User: How does this starting minibinder sit on its target, a bacterial cyclase or one domain of it?

Target: MISNYLSGDKALTYMLVRHKVADFARWKQIFDSHKEAQEKAGLKLKHLWRNLDDSNEVFFLFEVEDLKRAQAFLSSQDPKVKDEAGVRDEPDLYFLS

Starting binder: SITREELERFREEVEGAVAFAPVMPFQLTNAKLSLERFARESGLLSEEELAEIEREVAAIDSPEKSAEFLRLVERVLAALERRLSQ

Advisor: Its first helix supplies most contacts. Binder Phe20 lies among target Met15, Leu43, Phe73, Leu74 and Leu93, while binder Val23 meets target His19, Phe60 and Pro91. Binder Pro22 rests against target Phe31 and His34, its backbone hydrogen-bonding to target Trp27. All structures and outcomes here are computed, not measured.

Each step modifies the parent sequence, the best design so far.

User: What would you expect from valine in place of binder Ala19?

Advisor: Probably weaker binding. Ala19, in the first helix, touches target Gln38, and the variant has no reliable pose. A branched side chain may be too bulky here.

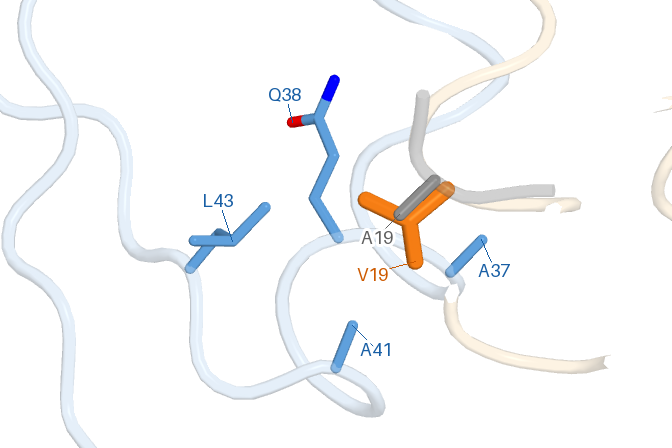
Valine at binder position 19, overlaid on the parent pose near target Ala37 and Gln38, with the old side chain gray, the new orange and target residues blue. Dashes in these pictures mark polar contacts in a single prediction; some don't hold up in repeat predictions, and the text doesn't count them.

User: Claim: the binder improves with proline in place of Arg4, leucine in place of Phe10 and tyrosine in place of Glu15. Agree?

Advisor: Agree, predicted binding improves, and all three carry forward. Positions 4 and 10 make no lasting target contact. Tyr15 gives up glutamate's salt bridge to target Arg69 but lies against target Ala37 as well as Lys40. Its broad ring may suit that surface, though its contribution isn't isolated.

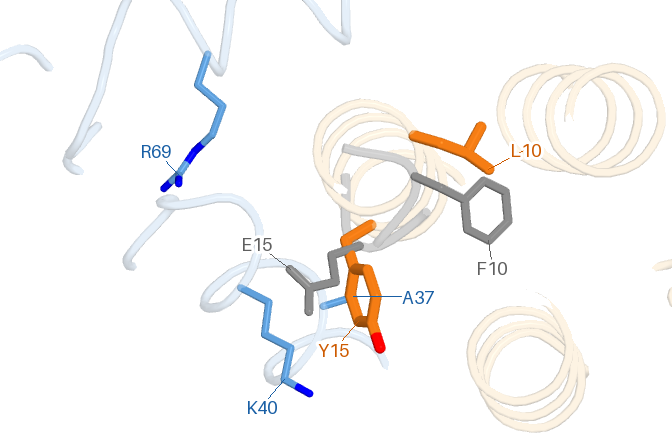
Binder Tyr15 and Leu10, with target Ala37, Lys40 and Arg69.

User: Stronger or weaker with lysine in place of binder Ala19, alanine in place of Arg37 and leucine in place of Glu64?

Advisor: Much weaker, as predicted, with no dependable pose. In the parent, binder Arg37 and Glu64 form salt bridges with target Asp78 and Arg26, respectively. Removing both charges could hurt, as could crowding position 19.

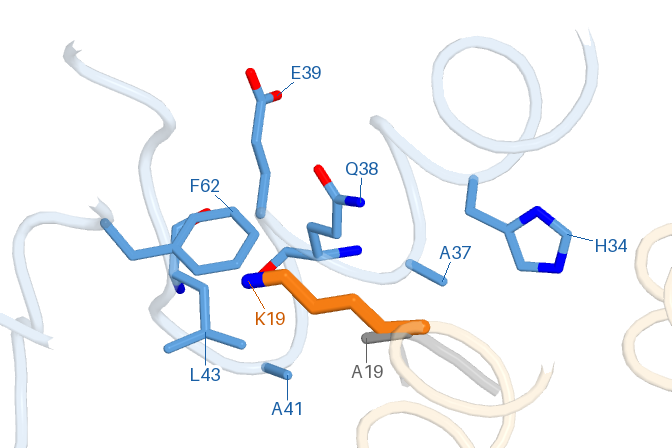
Binder Lys19 overlaid on the parent pose near target His34, Ala37 and Gln38.

User: Is binding worse with alanine in place of binder Val57?

Advisor: No, it is predicted to be better, so Ala57 stays. Neither residue at this third-helix position steadily touches the target. Binder Pro63 gains a backbone hydrogen bond to target His34, so the effect may be indirect, through the loop settling differently.

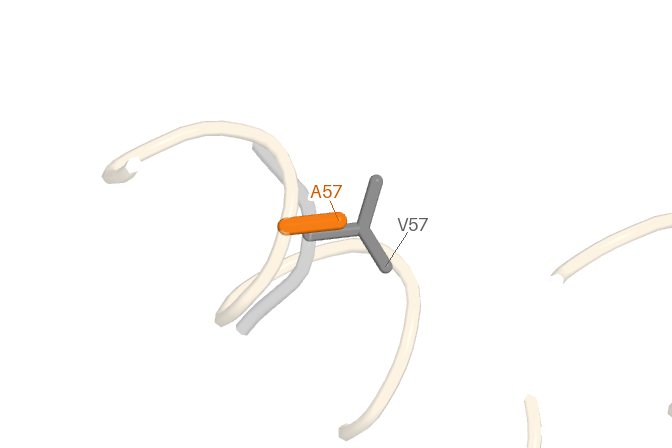
Binder Ala57, with no target residue near enough to draw.

User: What would you expect from glycine in place of binder Glu12?

Advisor: Likely far weaker binding. Glu12 lies against target Arg69, and with glycine no trustworthy pose emerges. In this parent, losing that contact while loosening the helix may be too costly.

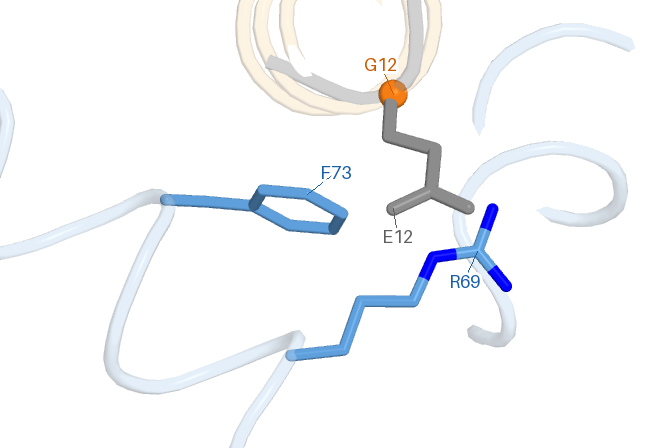
Binder Gly12 overlaid on the parent pose near target Arg69 and Phe73.

User: Claim: the binder improves with isoleucine in place of Glu13, glycine in place of Ala17 and tyrosine in place of Phe26. Agree?

Advisor: Disagree; predicted binding is far worse, and the pose is uncertain. Binder Glu13 only grazes the target and Ala17 has no steady contact, while Phe26, in the second helix, meets target Val81, Lys82 and Val87. An added hydroxyl might fit poorly there, or glycine might destabilize the first helix.

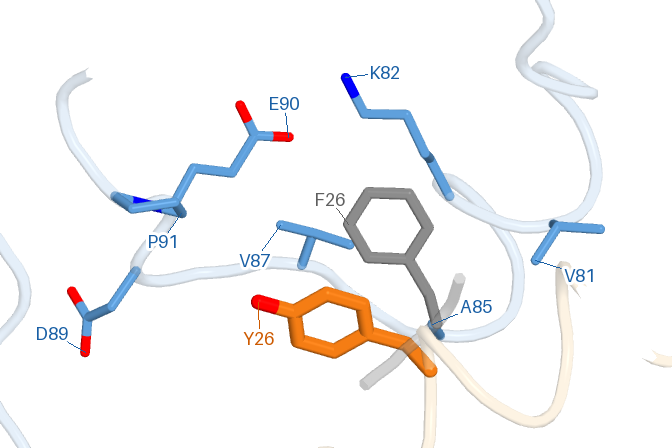
Binder Tyr26 overlaid on the parent pose near target Val81, Lys82 and Val87.

User: Stronger or weaker with leucine in place of both binder Phe20 and Asn30, and alanine in place of Leu33?

Advisor: The prediction is much weaker. Leu20 keeps only target Phe73 from phenylalanine's hydrophobic pocket. Leu30 trades a hydrogen bond to target Asp78's backbone for more packing, and Ala33 loses a faint touch on target Val81. An underfilled pocket seems the likeliest cause.

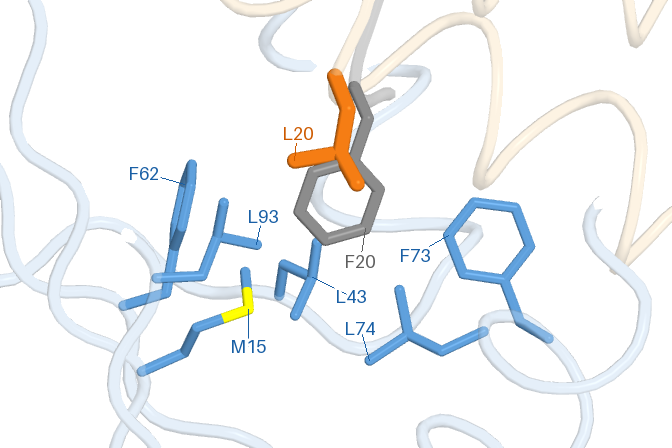
Binder Leu20 with target Met15, Leu43, Phe73 and Leu93.

User: Is binding worse with valine in place of binder Ala19, phenylalanine in place of Pro22 and glutamate in place of Asn30?

Advisor: Yes, far worse in the prediction, with no settled pose. Val19 is already unfavorable alone. Phenylalanine may also overfill Pro22's spot against target Ile30, Phe31 and His34, while Glu30 could bring negative charge near target Asp78.

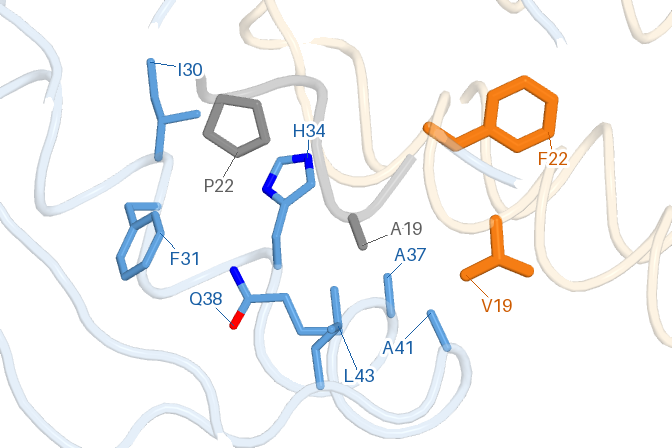
Binder Phe22 and Val19 overlaid on the parent pose near target Phe31, His34 and Gln38.

User: What would you expect from tryptophan in place of binder Tyr15, threonine in place of Pro22 and asparagine in place of Pro63?

Advisor: Probably much weaker binding, and no convincing pose. Tyr15 touches target Lys40, and the two prolines make backbone hydrogen bonds to target Trp27 and His34. Their rigidity may position those bonds, though the larger ring at 15 could also be responsible.

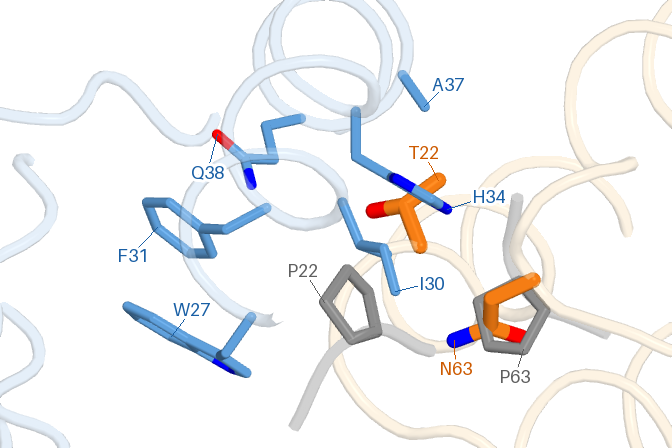
Binder Thr22 and Asn63 overlaid on the parent pose near target Trp27, Ile30 and His34.

User: Claim: the binder improves with serine in place of Pro22, methionine in place of Phe26 and valine in place of Leu33. Agree?

Advisor: Disagree; modelled binding is worse. Ser22 keeps the bond to target Trp27 but loses packing on target Ile30 and His34. Met26 only brushes target Val81 and Val87, although Val33 now rests on Val81. Losing the two rings plausibly outweighs that gain.

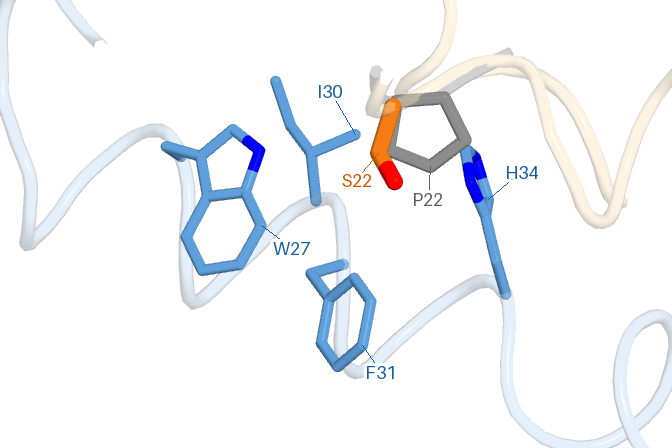
Binder Ser22 with target Trp27, Ile30, Phe31 and His34.

User: Stronger or weaker with arginine in place of binder Glu13, glutamate in place of Gln27 and threonine in place of Arg37?

Advisor: Far weaker, by prediction, with no reliable pose. Binder Gln27 touches target Gln77, and binder Arg37 pairs with target Asp78. Removing that positive partner while adding an acid nearby may be unfavorable, but Arg13's effect can't be separated.

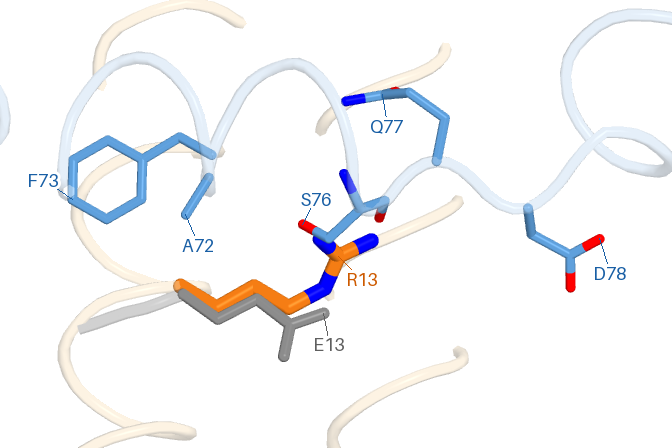
Binder Arg13 overlaid on the parent pose near target Phe73, Ser76 and Asp78.

User: Is binding worse with glycine in place of binder Glu12, isoleucine in place of Glu13 and leucine in place of Gln27?

Advisor: No, it is predicted to be far better, and all three enter the parent sequence. Gly12 barely reaches the target, Ile13 settles against target Ala72 and Ser76, and Leu27 moves from glutamine's contact with target Gln77 onto Phe73. Binder Glu8 gains a salt bridge with target Arg69, and binder Arg9 hydrogen-bonds to target Ser75.

Gly12 alone and Ile13 in another combination fare badly, so context matters. Perhaps glycine lets the helix approach closely, which pays only with suitable hydrophobic neighbors.

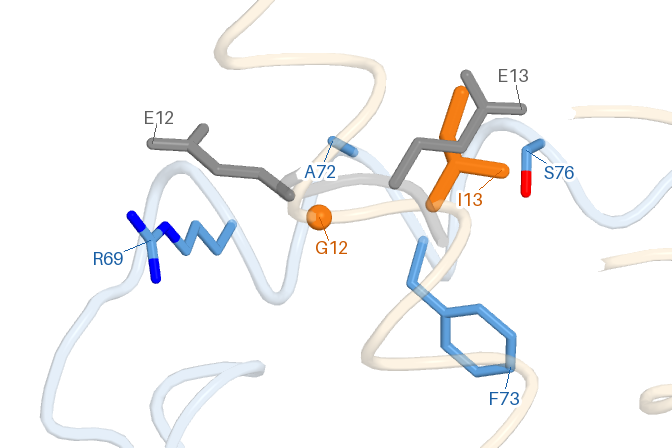
Binder Ile13 and Gly12 with target Arg69, Ala72, Phe73 and Ser76.

User: What would you expect from methionine in place of binder Ile13, leucine in place of Val18 and asparagine in place of Ala19?

Advisor: Likely much weaker binding, with the pose in doubt. Ile13 meets target Ala72 and Ser76, while Val18 and Ala19 both touch target Ala37. Longer side chains may push these closely fitted helices apart.

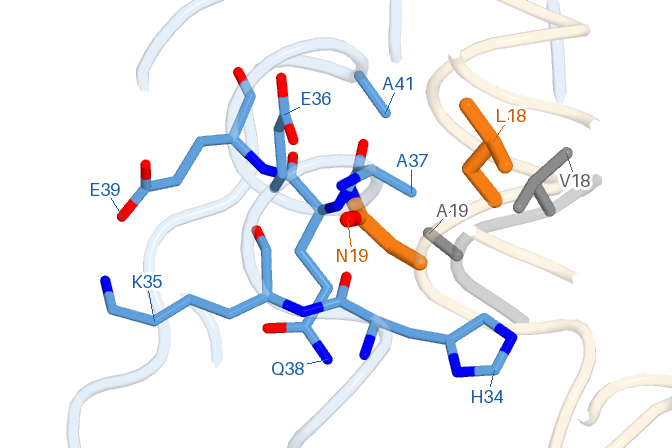
Binder Asn19 and Leu18 overlaid on the parent pose near target His34, Ala37 and Gln38.

User: Claim: the binder improves with isoleucine in place of Leu7, lysine in place of Arg11 and phenylalanine in place of Leu28. Agree?

Advisor: Agree, computed binding is better, and all three are kept. Positions 7 and 28 have no steady target contact, and Lys11, like arginine, sits against the similarly charged target Arg69. Binder Pro63 and Ser66 gain hydrogen bonds to target His34 and Ser33, respectively, but the substituted residues' own contacts don't explain the improvement.

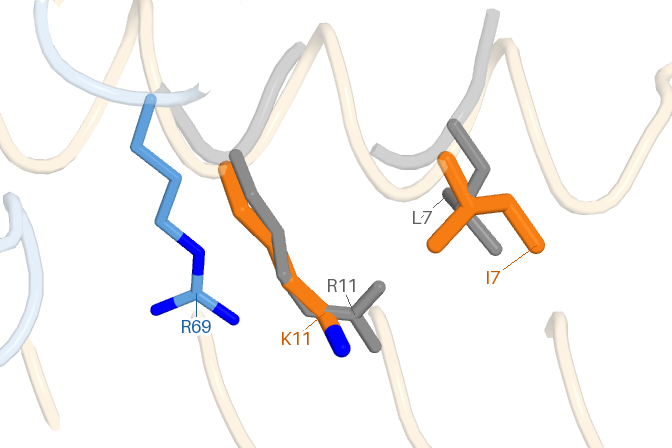
Binder Lys11 and Ile7, with target Arg69.

User: Stronger or weaker with glycine in place of both binder Ala19 and Pro22, and leucine in place of Pro63?

Advisor: Predicted to be much weaker. Gly19 swaps packing for a backbone hydrogen bond to target Gln38. Gly22 loses the bond to target Trp27 and most packing, and Leu63 loses the bond to target His34. The binder probably sacrifices both rigidity and fit.

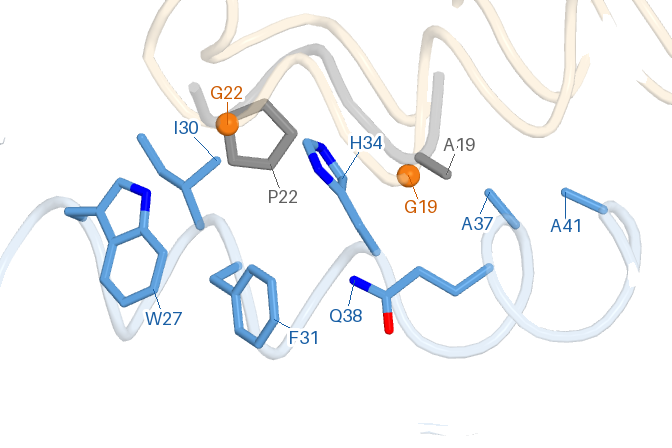
Binder Gly22 and Gly19 with target Trp27, His34 and Gln38.

User: Is binding worse with arginine in place of both binder Lys11 and Ala17, and alanine in place of Gly12?

Advisor: Yes, the prediction is far worse, and the pose shifts. Arg17 still touches target Phe73 and adds hydrogen bonds to the target backbone, but Arg11 leaves target Arg69 and Ala12 only skims it. Binder Glu8's salt bridge and Arg9's hydrogen bond disappear. Added bulk may displace the helix.

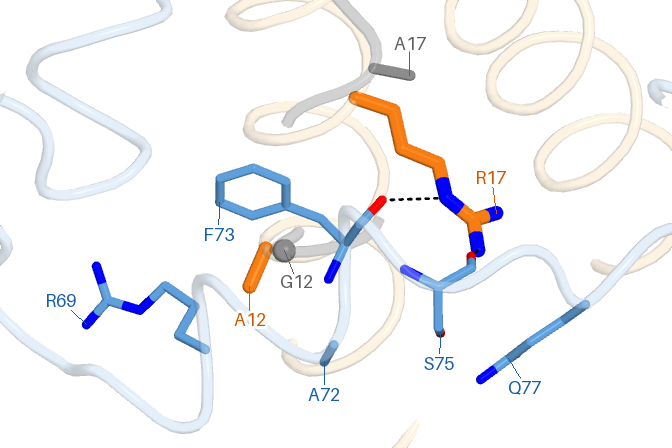
Binder Arg17 and Ala12 with target Arg69, Phe73 and Ser75.

User: Which design comes out best, and what does this target want?

Advisor: The parent carrying Ile7, Lys11 and Phe28 is best, with a confidently modelled interface and far better predicted binding than the start.

Final binder: SITPEEIERLKGIVYGAVAFAPVMPFLFTNAKLSLERFARESGLLSEEELAEIEREAAAIDSPEKSAEFLRLVERVLAALERRLSQ

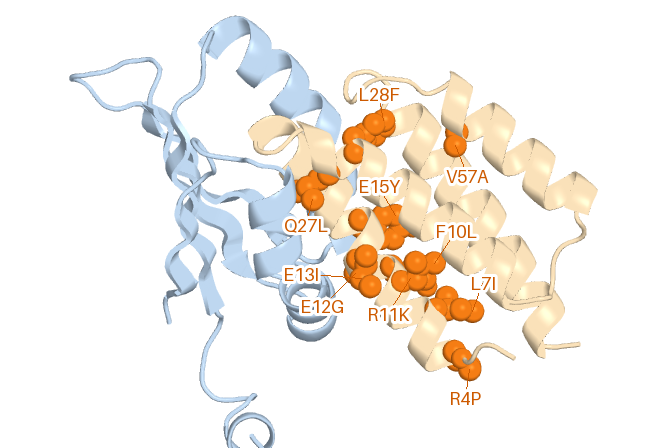
The final complex, with the target pale blue, the binder pale orange and side chains that differ from the start as orange spheres.

The predictions favor a binder with aromatic Phe20 filling the hydrophobic pocket, Val23 beside it, and Phe26 against target Ala85 and Val87. They favor compact Val18 and Ala19 against target Ala37, Tyr15 along target Lys40, and rigid prolines at binder positions 22 and 63, bonding to target Trp27 and His34. Around target Ala72 and Phe73, binder Gly12, Ile13 and Leu27 work as a set. At the edges, binder Glu8 and Glu64 pair with target Arg69 and Arg26.

They disfavor enlarging binder Ala19, shrinking Phe20, replacing the interface prolines or introducing Gly12 alone. Most of these preferences come from combined substitutions, so the evidence is firmer for the combinations than for any single residue.